How does a small helical protein grip a surface where exposed aromatic and aliphatic side chains lie among lysines and arginines? It has to cover the oily patches without burying a charge that has no partner. The target here is a DNA alkylation repair enzyme from Methanocella sp. CWC-04, and the binder is an 84-residue minibinder.

Target sequence: MAFIRDKELGTYGRSLQRSIIEVFPDGIMPYTDMSSWRYDASKWKRRAVPVAMIKLLKTVEDPVQLLDFIRPMMMDKERVVHQGLGWFLRETWKKYPVQVESFLLVWKDSSPRLIFQYATEKMTPENKARLKKAGKKN

Starting binder sequence: SGEEKEKLKKIMKKVLEFFSEYFKENPDVYKETKDVRKTFELLKEFYKDIDEISESDVPIMRYVKGIDLEDMIDQIEKYKKKKQ

Folding the sequences together gives this model.
């Protein structure tokens, strides 16, 4: 067993990061892959869709198309997919709060709560209260 | 064929072994750096399922993690500076 020092953390850890980037560069995920991956049997491919879409926020002016794209996924059953969706919604909310809040209001009583836990993380307590599932508080 | 998937598996194994060893020696880091811990546990979960991923889909690894490895290291280093 090798003892890991703080200096080795910076050197070796960043070397591993570079190795990952060289094999799998930060690249464009093909649209056709994203479209079908929303329904893929693999929860990891389904998760990849909303997480990859976070990068698209830099290039869009209106989030409605992105929100429509993930709509079929709002009833997904897998925790890692809920986390990906929530993360995407939180980042989208930072830029387009009105549109995301309206979207979330549609789903607040049906979608898994973990999506909302992630999506509303940076909202005020008043906004979070508006997005709670009806009858859940007690 | 299976070449890229095997490269991913080898790299992920190295990443998981590195941080597992580091957290054994620095359990306070694991406890106190929440995003680092969440990312590590997510990577462990993905690694268990990696054979479910076809060769053509190997590039999705960039989208399954929570934060980047560089961000993980930066957060650990920041935590360690506060503790000096």
């Amino acid at each position: 067993m090798a003892f890991i020092r703080d200096k080795e953390l910076g050197t070796y850890g960043r070397s591993l990061q570079r190795s990952i980037i060289e094999v799998f560069p930060d690249g464009i995920m093909p649209y056709t892959d994203m479209s079908s991956w929303r329904y893929d049997a693999s929860k990891w491919k389904r998760r990849a869709v909303p997480v990859a879409m976070i990068k698209l926020l830099k290039t869009v002016e209106d989030p409605v198309q992105l929100l429509d794209f993930i709509r079929p996924m709002m009833m997904d059953k897998e925790r890692v997919v809920h986390q990906g969706l929530g993360w995407f919604l939180r980042e989208t909310w930072k830029k387009y709060p009105v549109q995301v809040e309206s979207f979330l209001l549609v789903w607040k009583d049906s979608s898994p709560r973990l999506i909302f836990q992630y999506a509303t993380e940076k909202m005020t307590p008043e906004n979070k209260a508006r997005l709670k599932k009806a009858g859940k508080k007690n | 064929s299976g070449e890229e998937k095997e490269k991913l598996k080898k790299i992920m194994k190295k990443v998981l072994e590195f941080f597992s060893e580091y957290f054994k020696e620095n359990p306070d880091v694991y406890k106190e750096t929440k995003d680092v811990r969440k990312t590590f546990e997510l990577l462990k979960e993905f690694y268990k399922d990696i054979d479910e991923i076809s060769e053509s889909d190997v590039p999705i690894m960039r989208y399954v993690k929570g934060i980047d490895l560089e961000d993980m290291i930066d957060q650990i280093e920041k935590y360690k500076k506060k503790k000096q």

Every structure and outcome below is a computed prediction, untested by experiment.

At the start, the binder's helix 1 lies along target L9, Y12 and L16. Helix 3 meets target K43 and W44, while helix 4 runs from target W37 and K45 past A48 to R14. Each trial swaps binder residues in the parent, the best design so far, which changes only when a variant outranks it.

What happens when E25Q, D35M and K38D are made together? The trio is favored by the calculation. In helix 1, E25 only rests against target F3, whereas Q25 also packs on I4 and hydrogen-bonds to the backbone of A2 and I4. An amide can both donate and accept hydrogen bonds, which suits an exposed backbone. In helix 3, D35 has no steady partner, but M35 lies against target Y118 and E121. K38 merely grazes Y118, while D38 hydrogen-bonds to it and pairs with target R79, which binder E45 releases. Any of the swaps could be responsible, and all three pass into the new parent.

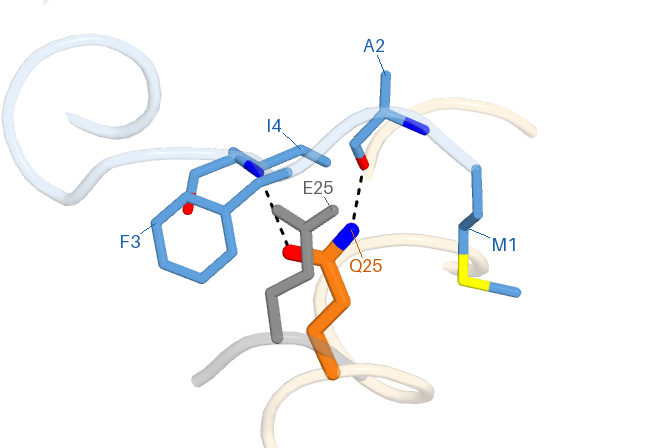
E25Q beside target M1, A2, F3 and I4, with the old side chain gray, the new one orange and target residues blue. Each close-up shows one of several predicted models, with close polar atoms joined by dashes; some don't hold up in repeat predictions, and the text doesn't count them.

How does Y63K in helix 4 fare? It ranks far worse. The tyrosine packs on target M29, A48 and A52 and hydrogen-bonds to the backbone of G27. With lysine, the model cannot place the binder reliably, plausibly because a flexible, charged chain is a poor substitute for a ring on this nonpolar patch.

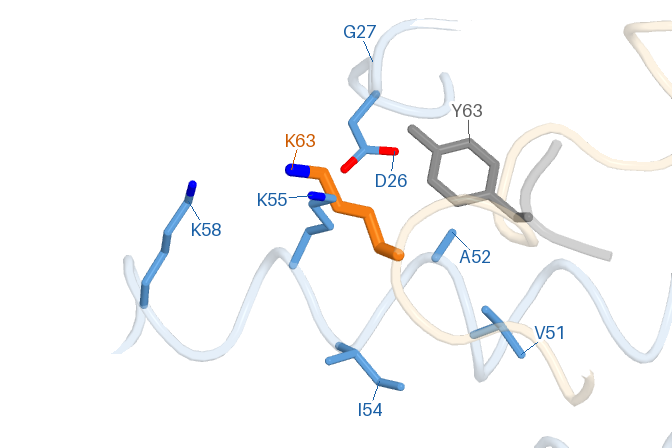
Y63K laid onto the parent's pose, near target G27, V51, A52 and K55.

What does D57N, also in helix 4, do? It is predicted to impair binding severely. The aspartate packs on target K45 and forms a salt bridge with it, but the variant has no trustworthy docked arrangement. Asparagine keeps the size and removes the charge, so the pairing with K45 probably matters.

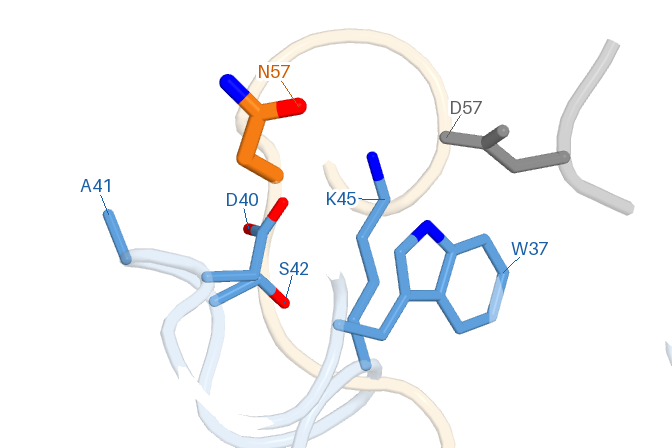
D57N laid onto the parent's pose, near target W37, S42 and K45.

And shortening the helix 1 amide with Q25N? The ranking holds about level. Asparagine only brushes target A2, F3 and I4, giving up glutamine's backbone hydrogen bonds and packing. Those contacts therefore appear dispensable in this setting. The parent keeps Q25.

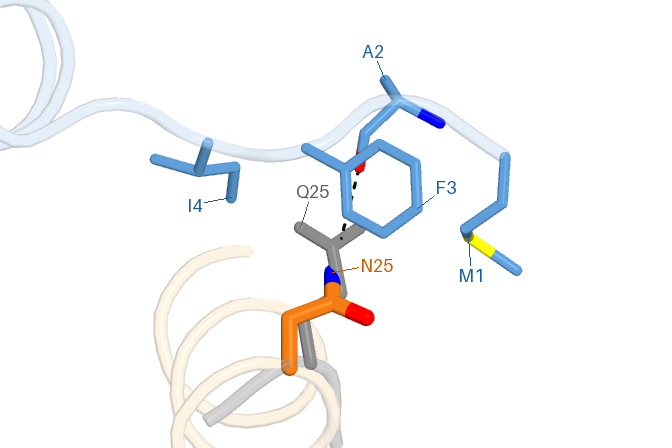
Q25N beside target M1, A2, F3 and I4.

What follows from E45L in helix 3? The calculation strongly disfavors it. The glutamate lies against target W44 and forms a salt bridge with K43, and with leucine no dependable complex emerges. A branched, wholly nonpolar side chain may fit poorly where a ring adjoins a charged group, though there are no new contacts to confirm this.

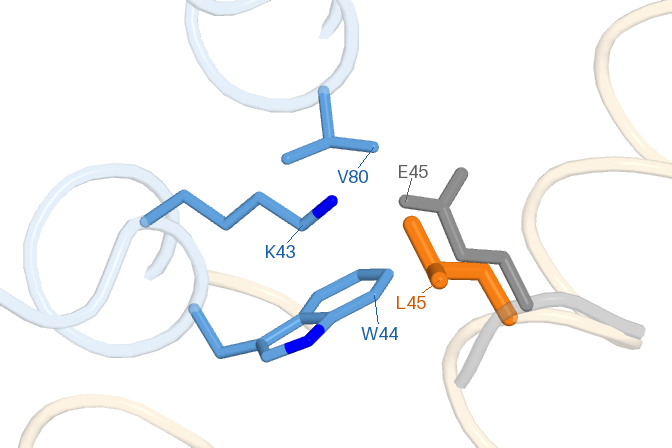
E45L laid onto the parent's pose, near target K43, W44 and V80.

How is Y22F in helix 1 received? Predicted binding is essentially unchanged. Both rings pack on target I4 and L9, suggesting that the hydroxyl adds little here. Y22 stays.

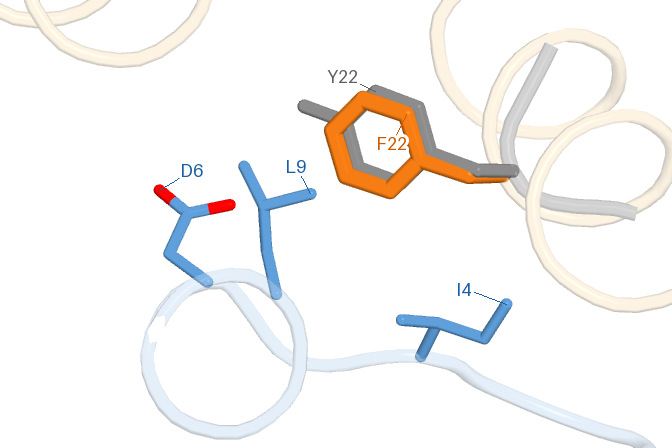
Y22F beside target I4, D6 and L9.

What about E21L, next door? It ranks about the same. Leucine packs on target M1 and I4 just as glutamate does, so the charge seems unnecessary for that contact. Elsewhere, binder Y63 gains packing on target G27, while the hydrogen bonds from Q25 to target A2 and from D38 to target Y118 disappear. The swap is not kept.

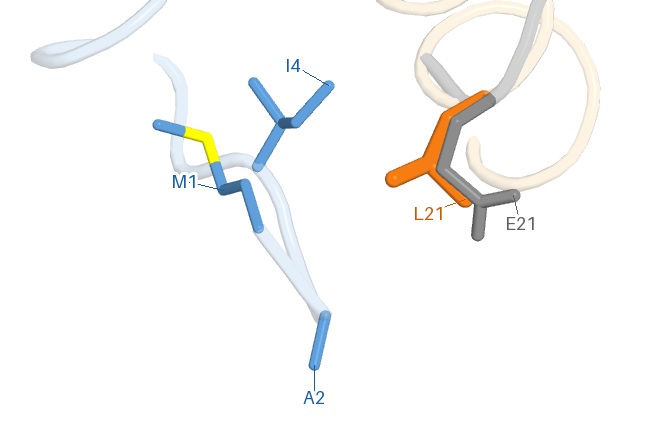
E21L beside target M1, A2 and I4.

What comes of lengthening an acid in helix 4 with D71E? The calculation is indifferent. Aspartate scarcely reaches target R90, and glutamate finds no steady partner. Binder M35 also leaves target Y118 and E121, and K34 moves away from the like charge of target R79. Position 71 looks peripheral in this pose, and the parent stands.

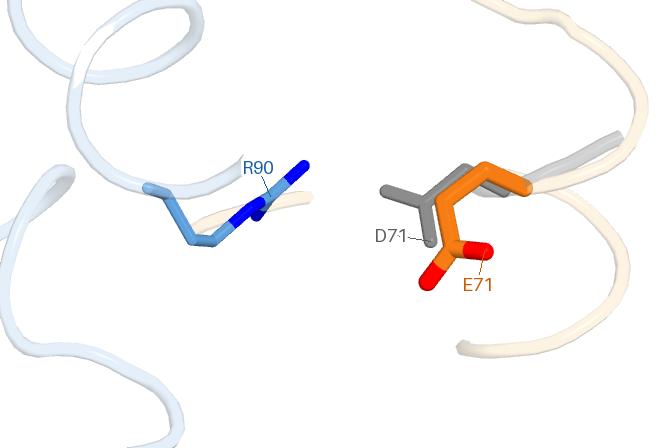
D71E near target R90.

How does Y63F compare with the parent? The two rank about equally. Phenylalanine still covers target A48 and A52, but loses the M29 contact and the hydrogen bond to G27. Set beside the lysine result, this suggests that the ring matters more than its hydroxyl. Y63 remains.

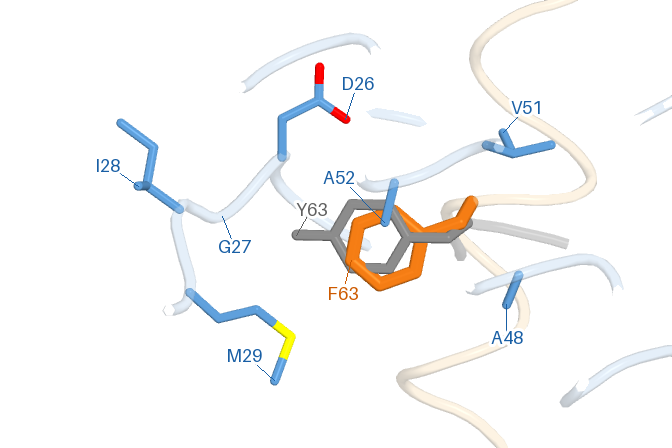
Y63F among target G27, M29, A48 and A52.

What if F18L, D57E and Y63F are combined? The variant is predicted to bind more weakly. In helix 1, F18 spans target I4, L9, Y12, G13 and L16, while the smaller leucine reaches only L9 and Y12. E57 still touches target K45 but forms no salt bridge, despite keeping its charge. F63 retains only target A52, and binder Q25 loses its hold on target A2 and some on I4. Since Y63F alone is neutral, suspicion falls on the other swaps or on the combination.

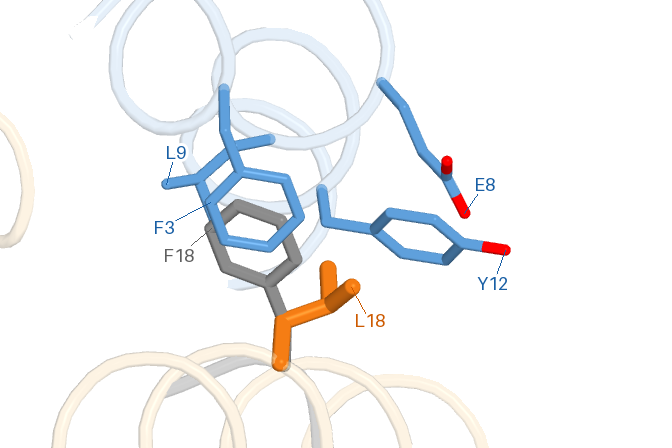
F18L near target F3, E8, L9 and Y12, with the old binder laid onto the new pose.

What is the effect of I60P? The ranking barely moves. Both residues pack on target W37. Proline often disrupts helices, but this position lies early in helix 4, where its missing backbone NH may cost little. The parent keeps isoleucine.

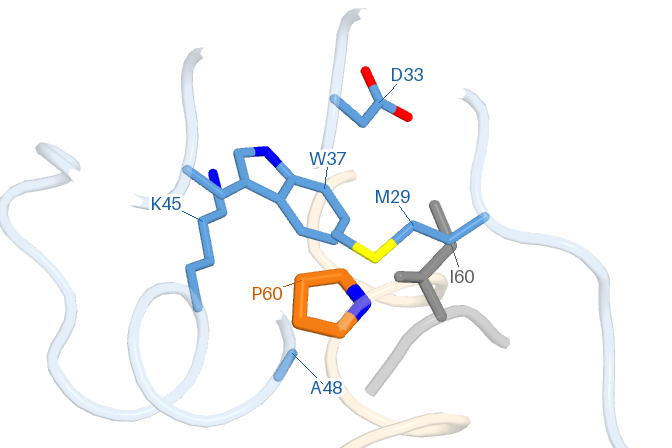
I60P near target M29, W37, K45 and A48.

How do E21I, E45L and D49L perform together? They rank far worse. In the parent, E21 touches target M1 and I4, E45 pairs with target K43, and both E45 and D49 lie against target W44, with D49 also hydrogen-bonding to it. The variant yields no credible binding arrangement. E45L does comparable damage alone, so this trial says little about its companions.

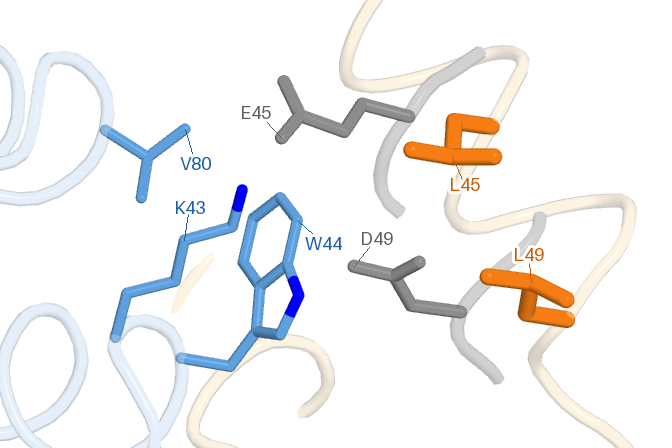
E45L and D49L laid onto the parent's pose, near target K43, W44 and V80.

What does G66S in helix 4 bring? The variant is predicted to bind much more tightly. Glycine only skims target R47, V51 and W87. Serine sits against a different patch, hydrogen-bonding to both the side chain and the backbone of target Q17 and packing on I20 and I21. Other contacts shift too: binder R62 hydrogen-bonds to the backbone of target I20, D57 packs on target W37, and D38 packs on target Y118. Meanwhile binder E4, K7 and L8 leave target V23 and F24. A small hydroxyl-bearing side chain seems to anchor a reseated helix 4. This design becomes the parent.

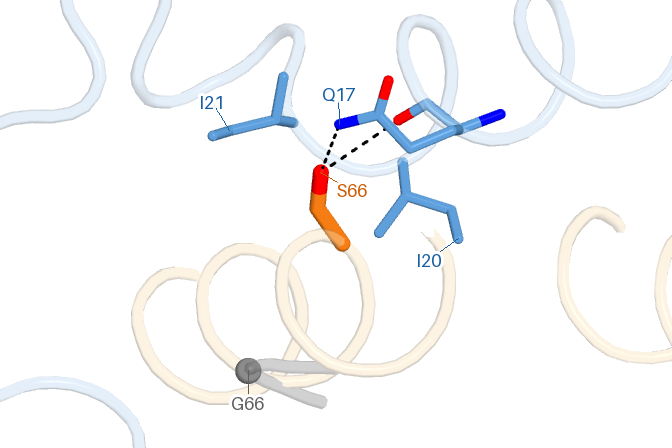
G66S beside target Q17, I20 and I21, with the old binder laid onto the new pose.

Where do E45Y, D71I and K78D leave the design? It ranks about level with the new parent. Y45 keeps the packing on target W44 but loses the salt bridge to K43, which binder D49 takes up. In helix 4, I71 rests on target W87 as D71 does, and D78 removes a positive charge near target K122 without finding a partner. Binder D38 pairs with target R79 and M35 reaches W87, while I67 leaves W87 and L69 leaves target L16. An acid at 45 is thus not indispensable, at least in this company. Leucine's poor showing in the earlier parent may reflect its shape or lack of a polar group. None of the swaps is kept.

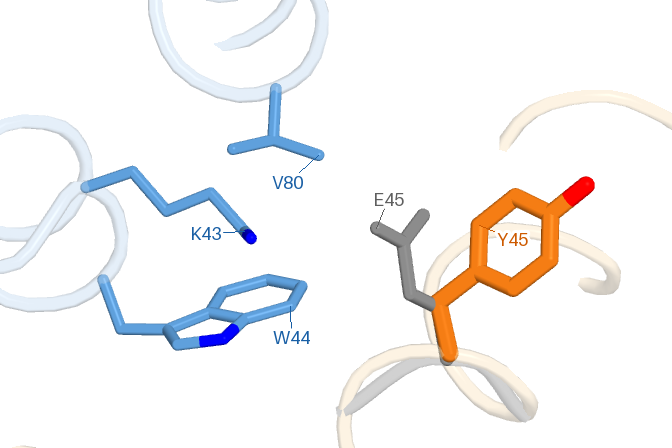
E45Y beside target K43, W44 and V80.

What is the result of K14R, F18I and I76F? The set is heavily disfavored by the calculation. Binder K14 hardly touches target L16, but F18 covers target I4, L9, Y12 and L16, and I76 in helix 4 packs on L9. None of the replacements makes steady contact. Binder Q25 also loses packing on target I4, and M35 on Y118 and E121. Disrupted packing around L9 is a likely cause, though no single swap can be blamed.

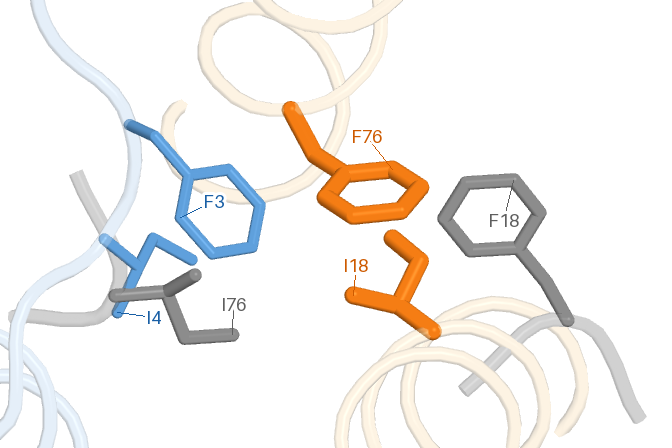
F18I and I76F with target F3 and I4, the old binder laid onto the new pose.

How does I60K turn out? Predicted binding stays much the same. Isoleucine packs on target M34 and W37, whereas lysine lies along M29 and W37 and hydrogen-bonds to the backbone of D33. Binder L69 loses contact with target I20. As with proline, the W37 contact survives, which may explain this position's tolerance. I60 is retained.

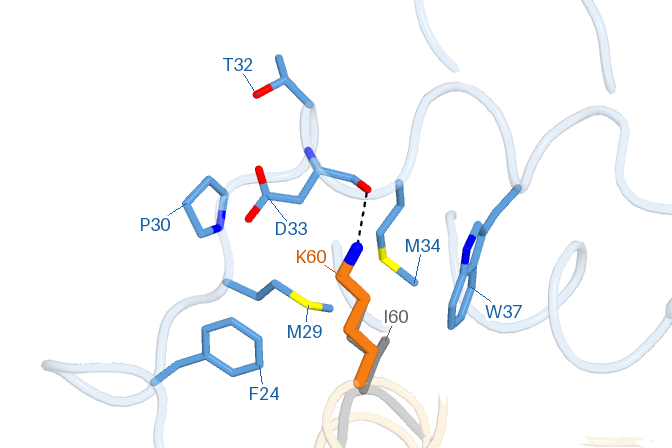
I60K among target M29, D33, M34 and W37.

What happens with Q25A, K34S and F46Y? Together they are predicted to impair binding greatly. Alanine gives up Q25's contacts with target A2, F3 and I4. In helix 3, S34 trades a like-charge approach to target R79 for a hydrogen bond to Q117, and Y46 packs on target W44 as phenylalanine does. Binder D57 and M61 leave target W37, and I11 leaves S19, while L8 and R62 gain target F24 and D68 gains W87. Q25N sheds similar contacts harmlessly in the earlier parent, so alanine cannot simply be assumed the cause. The wider shift may matter.

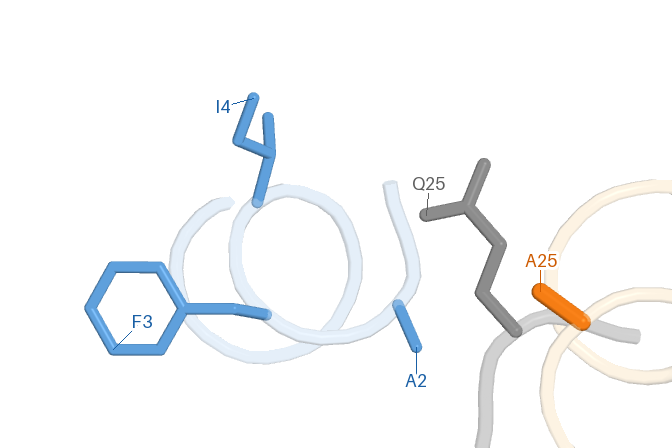
Q25A beside target A2, F3 and I4.

And E21Q in helix 1? It ranks far worse. Glutamine packs on target M1 and I4 just as glutamate does. Farther off, binder D38 exchanges target Y118 for R79, D57 leaves target W37, and K7 and L8 return to target V23 and F24. The local contacts do not explain the drop, and lost charge is an incomplete answer, since leucine is tolerated in the earlier parent.

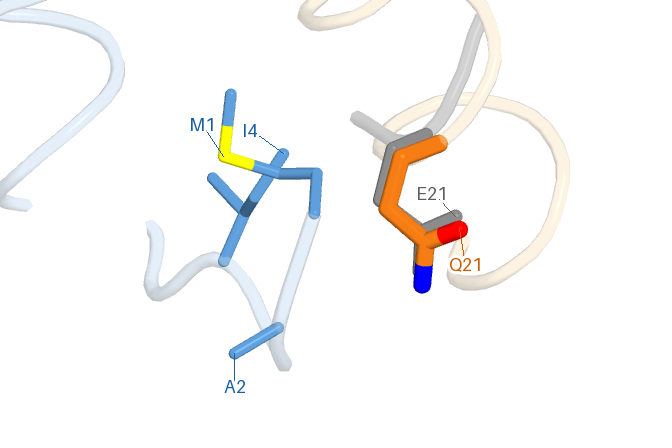
E21Q beside target M1, A2 and I4.

The best design overall carries E25Q, D35M, K38D and G66S. It ranks far better than the start, and its interface is predicted with confidence.

Final binder sequence: SGEEKEKLKKIMKKVLEFFSEYFKQNPDVYKETKMVRDTFELLKEFYKDIDEISESDVPIMRYVKSIDLEDMIDQIEKYKKKKQ

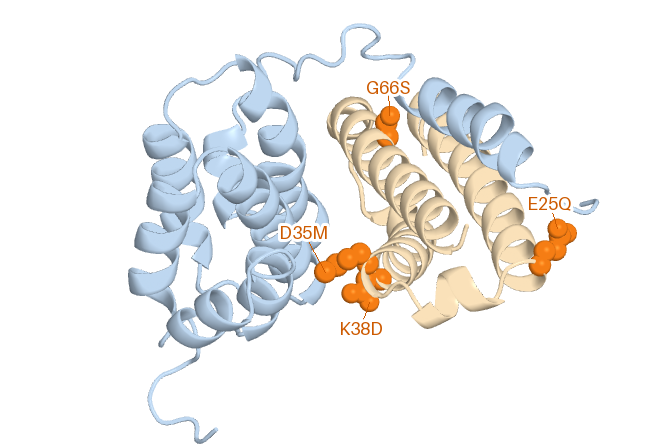
The final complex, with the target pale blue, the binder pale orange and side chains that differ from the start as orange spheres.

For this target, the predictions favor a binder that spreads nonpolar side chains over the oily patches and ties them down with well-placed polar groups. The clearest gain is serine at binder position 66, against target Q17, I20 and I21. Position 63 wants an aromatic ring near target A52, and position 57 an aspartate that pairs with target K45. Binder F18 and I76, packed around target L9, look worth preserving, though they are changed only in combinations. Around target K43 and W44, the favored arrangement is glutamate at 45 beside D49, with tyrosine tolerated in one combination. Q25, M35 and D38 help as a group, reaching the target's N-terminus and Y118.

Positions 60 and 71 accept varied side chains, and the hydroxyls at 22 and 63 appear optional in the parent where they are tested. The predictions argue against lysine at 63, asparagine at 57, leucine at 45 and, for unclear reasons, glutamine at 21.